# A nanobody against a cupin barrel from Fodinibius

The site on this Fodinibius protein, a cupin 2 conserved barrel domain, posed a mixed chemical problem. Its strands presented a largely hydrophobic surface, bordered by acidic and basic side chains. A binder had to cover the nonpolar part while finding partners for any polar groups it took out of water.

Target sequence: MSYGHVKSGDRINLQTLREELEVDTTYALVKTDKMEVIRMALHKGKVVDRHTVDSEISVLCLDGEILFHIDSTAETLTKDDWLYLKEGQPFSYSVKEDTILLVTIVFGERESN

Starting nanobody: QVQLVESGGGLVQAGDSLRLSCAASGRISRHLTLGWFRQAPGKERERVASITLKRGTTDYADSVKGRFTISRDNAKRTLYLQMNTLKPEDTAVYYCAAFNFDYIDYWGQGTQVTVSS

Predicted starting complex, target first:
């Protein structure tokens, strides 16, 4: 099993990401100057204290159950639930069941040389 | 290409302070977050403190709030962790990291901090 980056034009089926033999493995599918796409595997019971990312984020739950705390609200994500986080949005999360996320991170300005 | 090298660990007594340093060799993309993680024996590695490169936003684990301070010196490309009022529970290997949304691009080798009672 190889978890290397996909090539332009490759098709990825989300069911394949849910069913990989190494379900506990987190890896990047895509990493460019403008964005990163990550298959993220999280164990039940993991708690991540409040933190912030200086990028826009899309979170798609492929399988499992995870609770996000955003400002004064909480959102539980299960399979097929999708969540958007604006640049700089503080959040925390707690993993209620073993969870697999497809996380897309979009960098604001292009990194220039 | 990027190497992170920690220093400043050691053996101290409860209540003491330590300052960890992390030197970066090479350019780290501004969209990343720099931070300190720690791993105690038999436990999972956990985030302790982080600072974003773009806006400089800091975040801390609840267990260290008010005791630890993360900072950076952009000119020297160095990340710091000031650890005050150390407790035996802070004993761990401390790792410097560059990451995004808990996906780690670069890890340091780690530096041991041991706090005796």
């Amino acid at each position: 099993m190889s978890y290397g980056h996909v090539k332009s034009g490759d098709r990825i089926n989300l069911q394949t990401l849910r069913e990989e033999l190494e379900v506990d493995t987190t890896y990047a599918l895509v990493k460019t100057d403008k964005m990163e796409v990550i298959r993220m595997a999280l164990h039940k019971g993991k708690v991540v204290d409040r933190h912030t990312v200086d990028s826009e984020i899309s979170v798609l739950c492929l399988d499992g159950e995870i609770l996000f705390h955003i400002d004064s609200t909480a959102e539980t994500l299960t399979k097929d639930d999708w969540l958007y986080l604006k640049e700089g949005q503080p959040f925390s999360y707690s993993v209620k069941e073993d969870t697999i996320l497809l996380v897309t991170i979009v960098f604001g300005e292009r990194e220039s040389n | 290409q990027v190497q992170l090298v920690e220093s400043g660990g050691g053996l101290v007594q409860a209540g003491d302070s330590l300052r960890l340093s992390c030197a970066a060799s090479g350019r780290i993309s501004r969209h990343l977050t720099l931070g300190w993680f720690r791993q105690a024996p038999g436990k999972e590695r956990e985030r302790v403190a982080s600072i974003t490169l773009k806006r400089g936003t800091t975040d801390y684990a609840d267990s260290v709030k008010g005791r630890f301070t993360i900072s950076r010196d952009n000119a020297k490309r160095t990340l710091y962790l000031q650890m005050n009022t150390l407790k035996p529970e802070d004993t761990a290997v401390y790792y410097c990291a560059a990451f995004n949304f808990d996906y780690i691009d670069y890890w340091g080798q780690g530096t041991q901090v041991t706090v005796s009672s």

Residues are numbered sequentially along each chain, without an antibody numbering scheme. All structures and outcomes here were predicted, and no binding measurement contributed to them.

In the starting model, F101 of the binder's CDR3 lay among target M40, V53, I57, V59, F68, F91 and V103. In CDR2, binder K54 and R55 formed salt bridges with target E87, while CDR1 reached the target's C-terminal tail. Each mutant was made from the best design so far, called the template, and compared with it.

## CDR2 and the neighbouring loops

The first mutant combined D59V and Y103Q, and it was predicted to bind more weakly. Binder D59 had formed a salt bridge with target R50 and hydrogen bonds to target T52, whereas valine only rested against R50. Binder Y103 had covered target T26, Y27, A28, E36 and I38, of which glutamine retained I38. New polar contacts to target D54 and E36 apparently did not compensate, though neither substitution could be blamed alone.

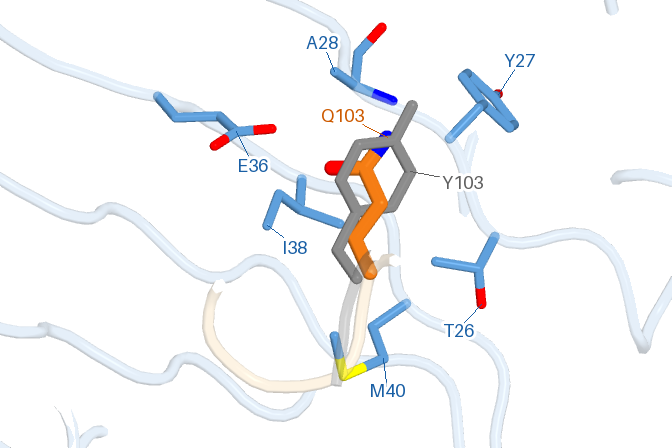
Binder Y103Q near target T26, Y27, A28, E36 and I38, with the old side chain in gray, the new one in orange and target residues in blue. These views use one predicted model apiece and draw its polar contacts as dashes; the text goes by what most predictions agree on, which may be fewer bonds.

With R30T and T52I, the modelled interaction got weaker. Binder T52 had packed against target D54 and hydrogen-bonded to it, and the backbone of binder R30 had bonded to target E111. The mutant could not be placed reliably on the target. Removing a hydroxyl beside a carboxylate was a plausible cause, but the two substitutions were never separated.

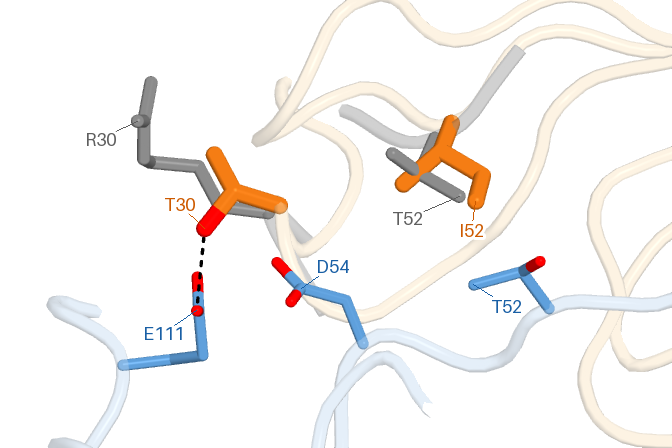
Binder T52I and R30T with target T52, D54 and E111.

## CDR3 against the barrel

The D102W mutant was predicted to bind more weakly. Binder D102 had hydrogen-bonded to target Y93, and with tryptophan there the model settled on no dependable arrangement. The large, rigid indole may have been hard to accommodate next to binder F101.

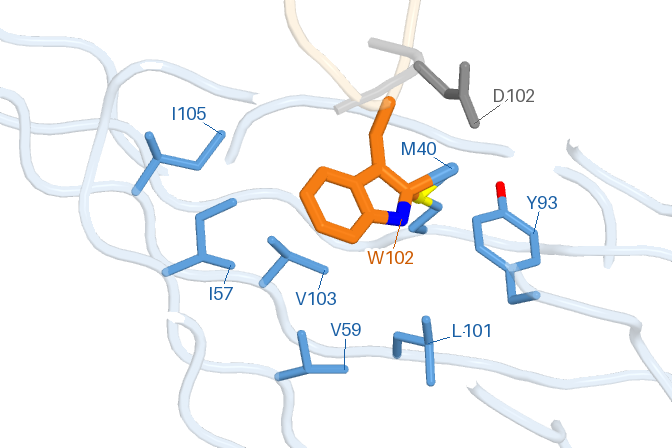
Binder D102W with target Y93, M40, I57, V59 and V103.

N100R made the modelled interaction weaker. The binder's asparagine had packed against target I105, while the arginine mutant's position was too uncertain for contacts to be assigned. A long, charged side chain was perhaps a poor replacement for a compact one against this nonpolar residue.

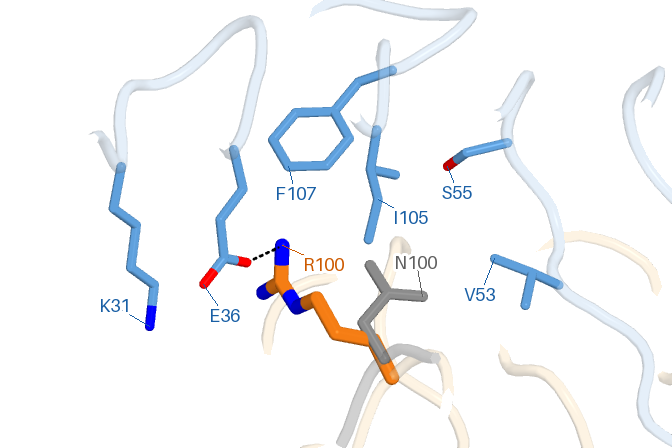
Binder N100R with target I105, F107, K31 and E36.

## The rim: target tail, R50 loop and Y27 strand

Predicted binding was about the same after R27D. Binder R27 had hydrogen-bonded to the backbone of target S112, whereas aspartate found no lasting partner, and the bond from binder R30 to target E111 also disappeared. That a charge reversal passed with so little effect suggested these tail contacts contributed little.

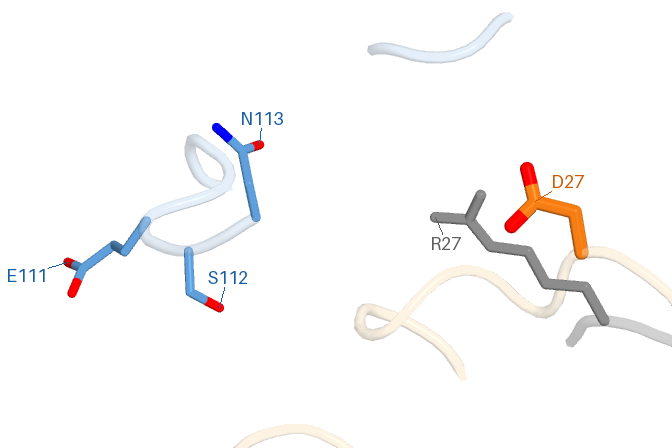
Binder R27D with target E111, S112 and N113.

Together, T57Y and Y103F left the modelled interaction essentially unchanged. Tyrosine at binder position 57 kept the threonine's contact with target T52 and also reached G88. Phenylalanine at 103 still covered target T26, Y27, A28 and I38, but no longer E36. The added aromatic surface in CDR2 brought no evident net benefit, and the starting design remained the template.

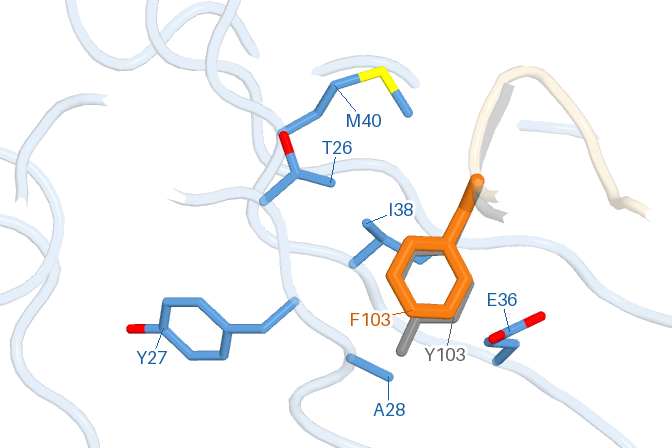
Binder Y103F, from the double mutant, with target T26, Y27, A28, E36 and I38.

Y103F alone was also predicted to bind about as tightly as the template. The ring touched all the target residues that tyrosine had, including E36, so the hydroxyl appeared dispensable. The hydrogen bonds from binder R27 and R30 to the target tail dropped out without an apparent net cost.

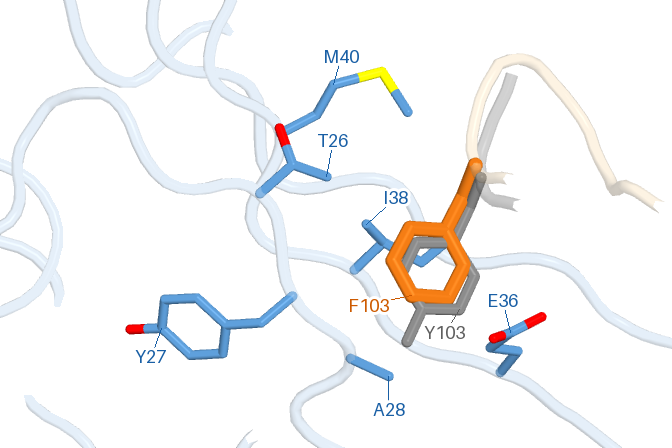
Binder Y103F as a single substitution, with target T26, Y27, A28, E36 and I38.

The mutant carrying D59N and Y103N showed little change in predicted binding. Binder N59 gave up the salt bridge but still packed against target R50 and hydrogen-bonded to target T52. Binder N103 lost target Y27 and A28, kept T26 and I38, and formed a hydrogen bond with E36. The backbone of binder F101 also gained a bond to target H51. These polar contacts may have offset the losses, and neither the acid at 59 nor the ring at 103 looked essential.

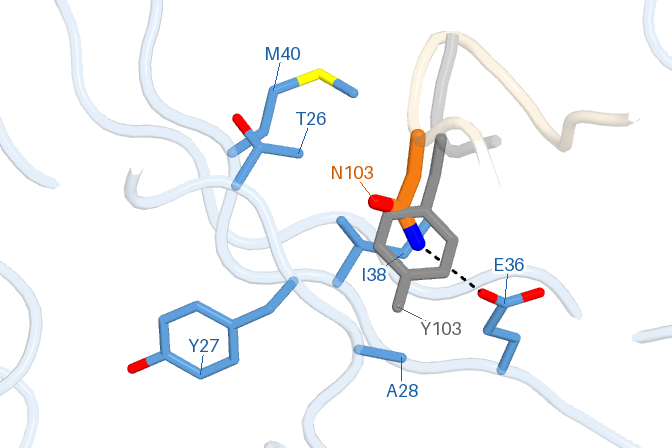
Binder Y103N with target T26, Y27, A28, E36 and I38.

For R27L with D59R, the modelled interaction got weaker. No trustworthy complex emerged to show what became of the contacts from binder R27 to target S112, or from binder D59 to target R50, H51 and T52. An arginine facing R50 could have caused repulsion. This was the likelier explanation, since position 27 had tolerated aspartate, but the leucine was not cleared.

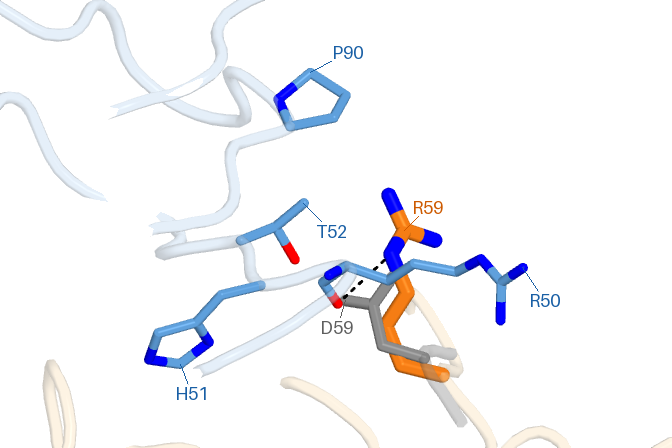
Binder D59R with target R50, H51, T52 and P90.

Y103L made no appreciable difference to predicted binding. Leucine preserved the tyrosine's packing against target T26, Y27, A28 and I38, though not E36, which now bonded to binder N100. Binder F101 gained a backbone bond to target H51 and lost touch with F68, and the binder's hydrogen bonds to the tail lapsed again. An aliphatic side chain seemed adequate for this patch.

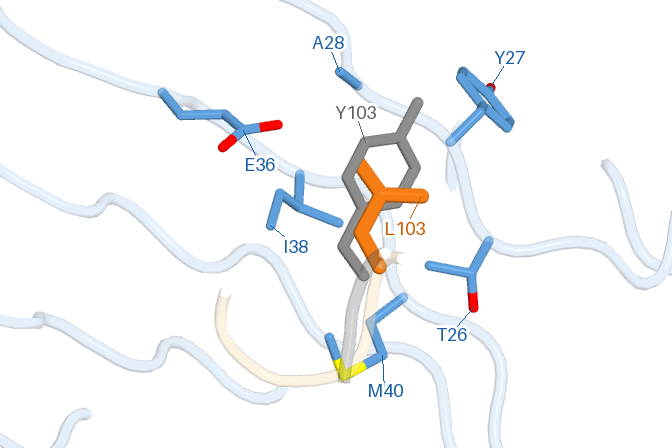
Binder Y103L with target T26, Y27, A28, E36 and I38.

The modelled interaction held roughly steady with D59E. The longer acid kept the packing and salt bridge with target R50, but lost the aspartate's contacts with target H51 and T52. Those hydrogen bonds to T52 therefore appeared expendable. The template was still the starting design.

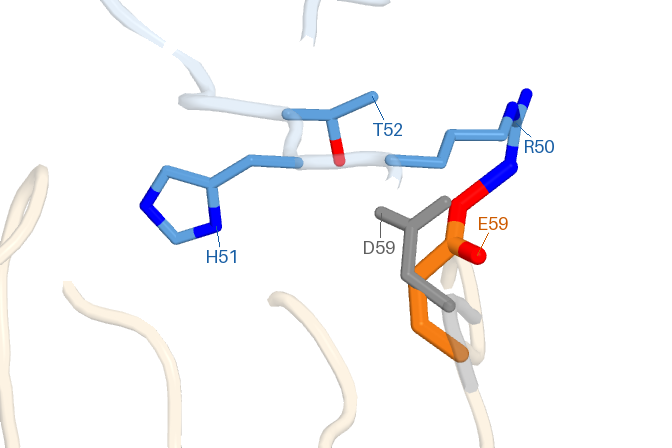
Binder D59E with target R50, H51 and T52.

## CDR3 near target H51 and I105

The D102M mutant was predicted to bind more tightly, and it became the template. The hydrogen bond from binder D102 to target Y93 gave way to methionine packing against target V48 and H51. A carboxylate is costly to remove from water, and the bond to Y93 may not have repaid that cost. Methionine probably offered nonpolar contact with a flexibility that tryptophan had lacked.

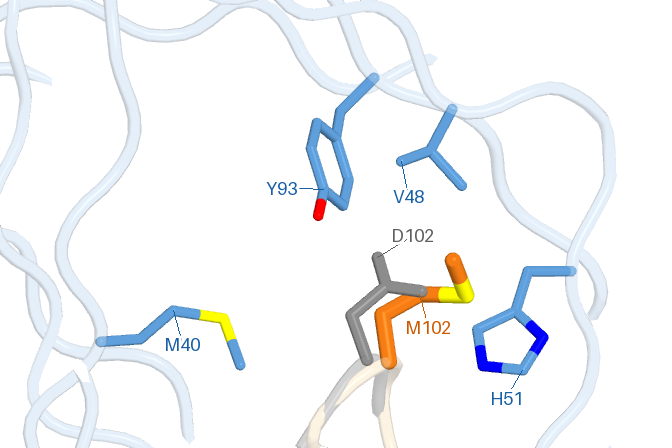
Binder D102M with target V48, H51, M40 and Y93.

On this template, F99L made the modelled interaction much weaker. Binder F99 had only grazed target H51, yet the leucine mutant had no well-defined position on the target. So slight a contact did not explain so large a loss. The ring may have supported the shape of CDR3.

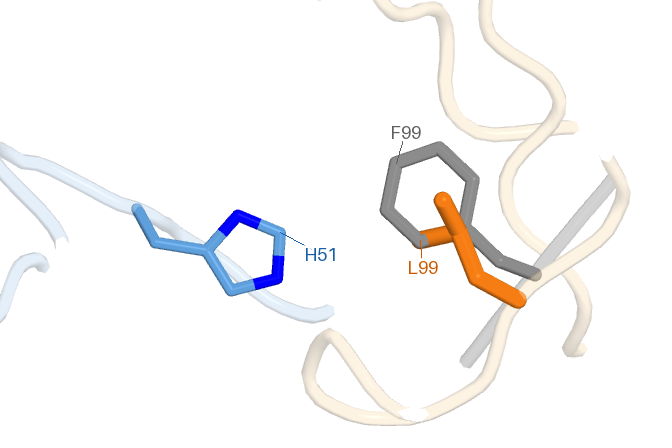
Binder F99L with target H51.

N100H was predicted to bind far more weakly. Histidine kept the asparagine's contact with target I105 and added F107, while binder H31 gained contacts with target G108 and binder K54 a backbone bond to target D54. A backbone bond from binder T58 to target R50 was lost, but the contacts did not account for the size of the drop. As arginine had also been unfavorable, position 100 may have had little room for anything larger than asparagine.

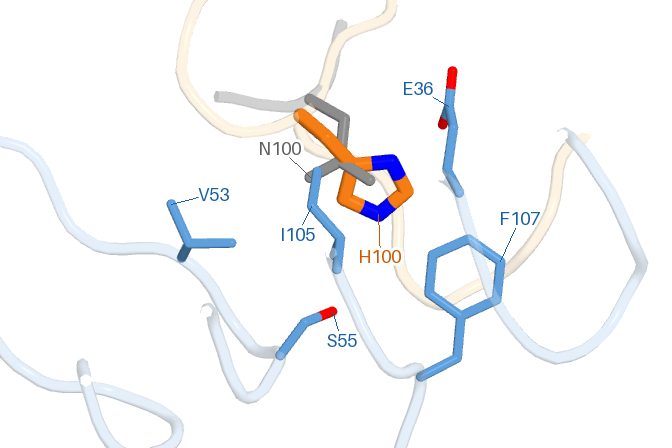
Binder N100H with target I105, F107, E36, V53 and S55.

## The charged flanks at target R50 and E36

With D59Y, the modelled interaction got stronger, and the substitution joined D102M in the template. Tyrosine packed against target R50, without the aspartate's salt bridge or its contacts with target H51 and T52. The backbone bond from binder T58 to R50 also went, but the framework became more engaged. Binder R47 bonded to the backbone of target D49, the backbone of binder Y60 bonded to R50, and binder D62 formed a salt bridge with R50.

An aromatic face suits an arginine side chain, and here D62 supplied the countercharge. That combination may explain why tyrosine helped where the valine-containing mutant had not, although their other residues differed too.

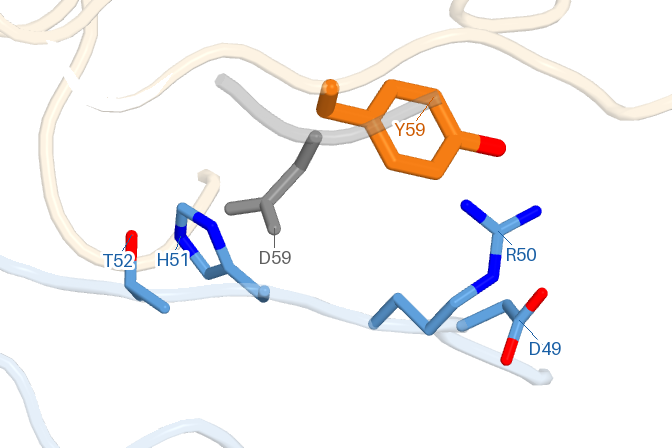
Binder D59Y with target D49, R50, H51 and T52.

The mutant pairing L32K with T58A was predicted to bind more tightly, and both substitutions were kept. Binder L32 had made no persistent contact, whereas lysine formed a salt bridge with target E36, an acid that lay close to the binder's own D105. Position 58 had no stable contact either before or after. The new charge pair was a plausible source of the gain, but neither substitution was tested alone.

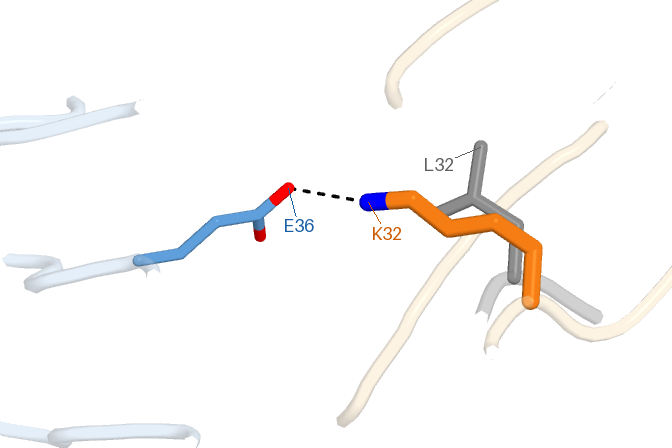
Binder L32K with target E36.

## The whole interface

The best design carried L32K, T58A, D59Y and D102M. It was predicted to bind far more tightly than the starting nanobody, with moderate confidence in the modelled interface.

Final nanobody: QVQLVESGGGLVQAGDSLRLSCAASGRISRHKTLGWFRQAPGKERERVASITLKRGTAYYADSVKGRFTISRDNAKRTLYLQMNTLKPEDTAVYYCAAFNFMYIDYWGQGTQVTVSS

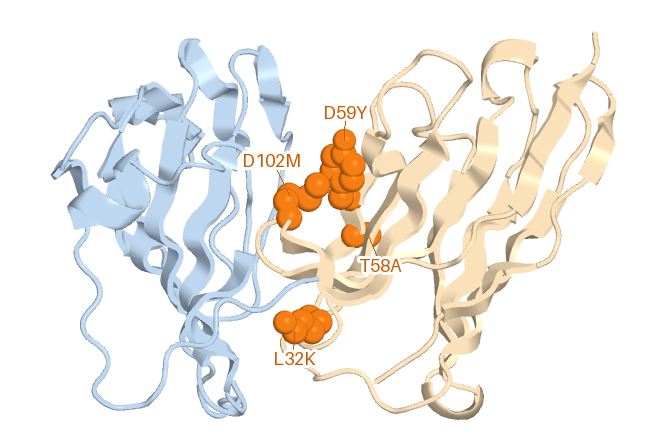
The final complex, with the target in pale blue, the binder in pale orange and side chains that differ from the start as orange spheres.

## What the predictions favor at this site

The predictions favored a hydrophobic CDR3 centre with charge-matched edges. Binder F101 made the broadest nonpolar contact, while binder T52, K54 and R55 engaged target D54 and E87. Of these, only T52 was substituted, and only in a pair, so their importance was inferred mainly from the structures.

Beside F101, the models preferred flexible, nonpolar methionine at binder position 102, the aromatic ring at 99 and compact asparagine at 100. On the flanks they favored tyrosine at 59 against target R50, supported by binder D62, and probably lysine at 32 opposite target E36. Binder position 103 accepted phenylalanine or leucine without gain, and the hydrogen bonds to the target tail seemed to matter little.

The substitutions to avoid, on these predictions, were F99L, N100H, N100R and D102W. The pairs D59V with Y103Q, R30T with T52I, and R27L with D59R were also disfavored, with a positive charge facing target R50 and the loss of the hydroxyl beside target D54 as suspected liabilities.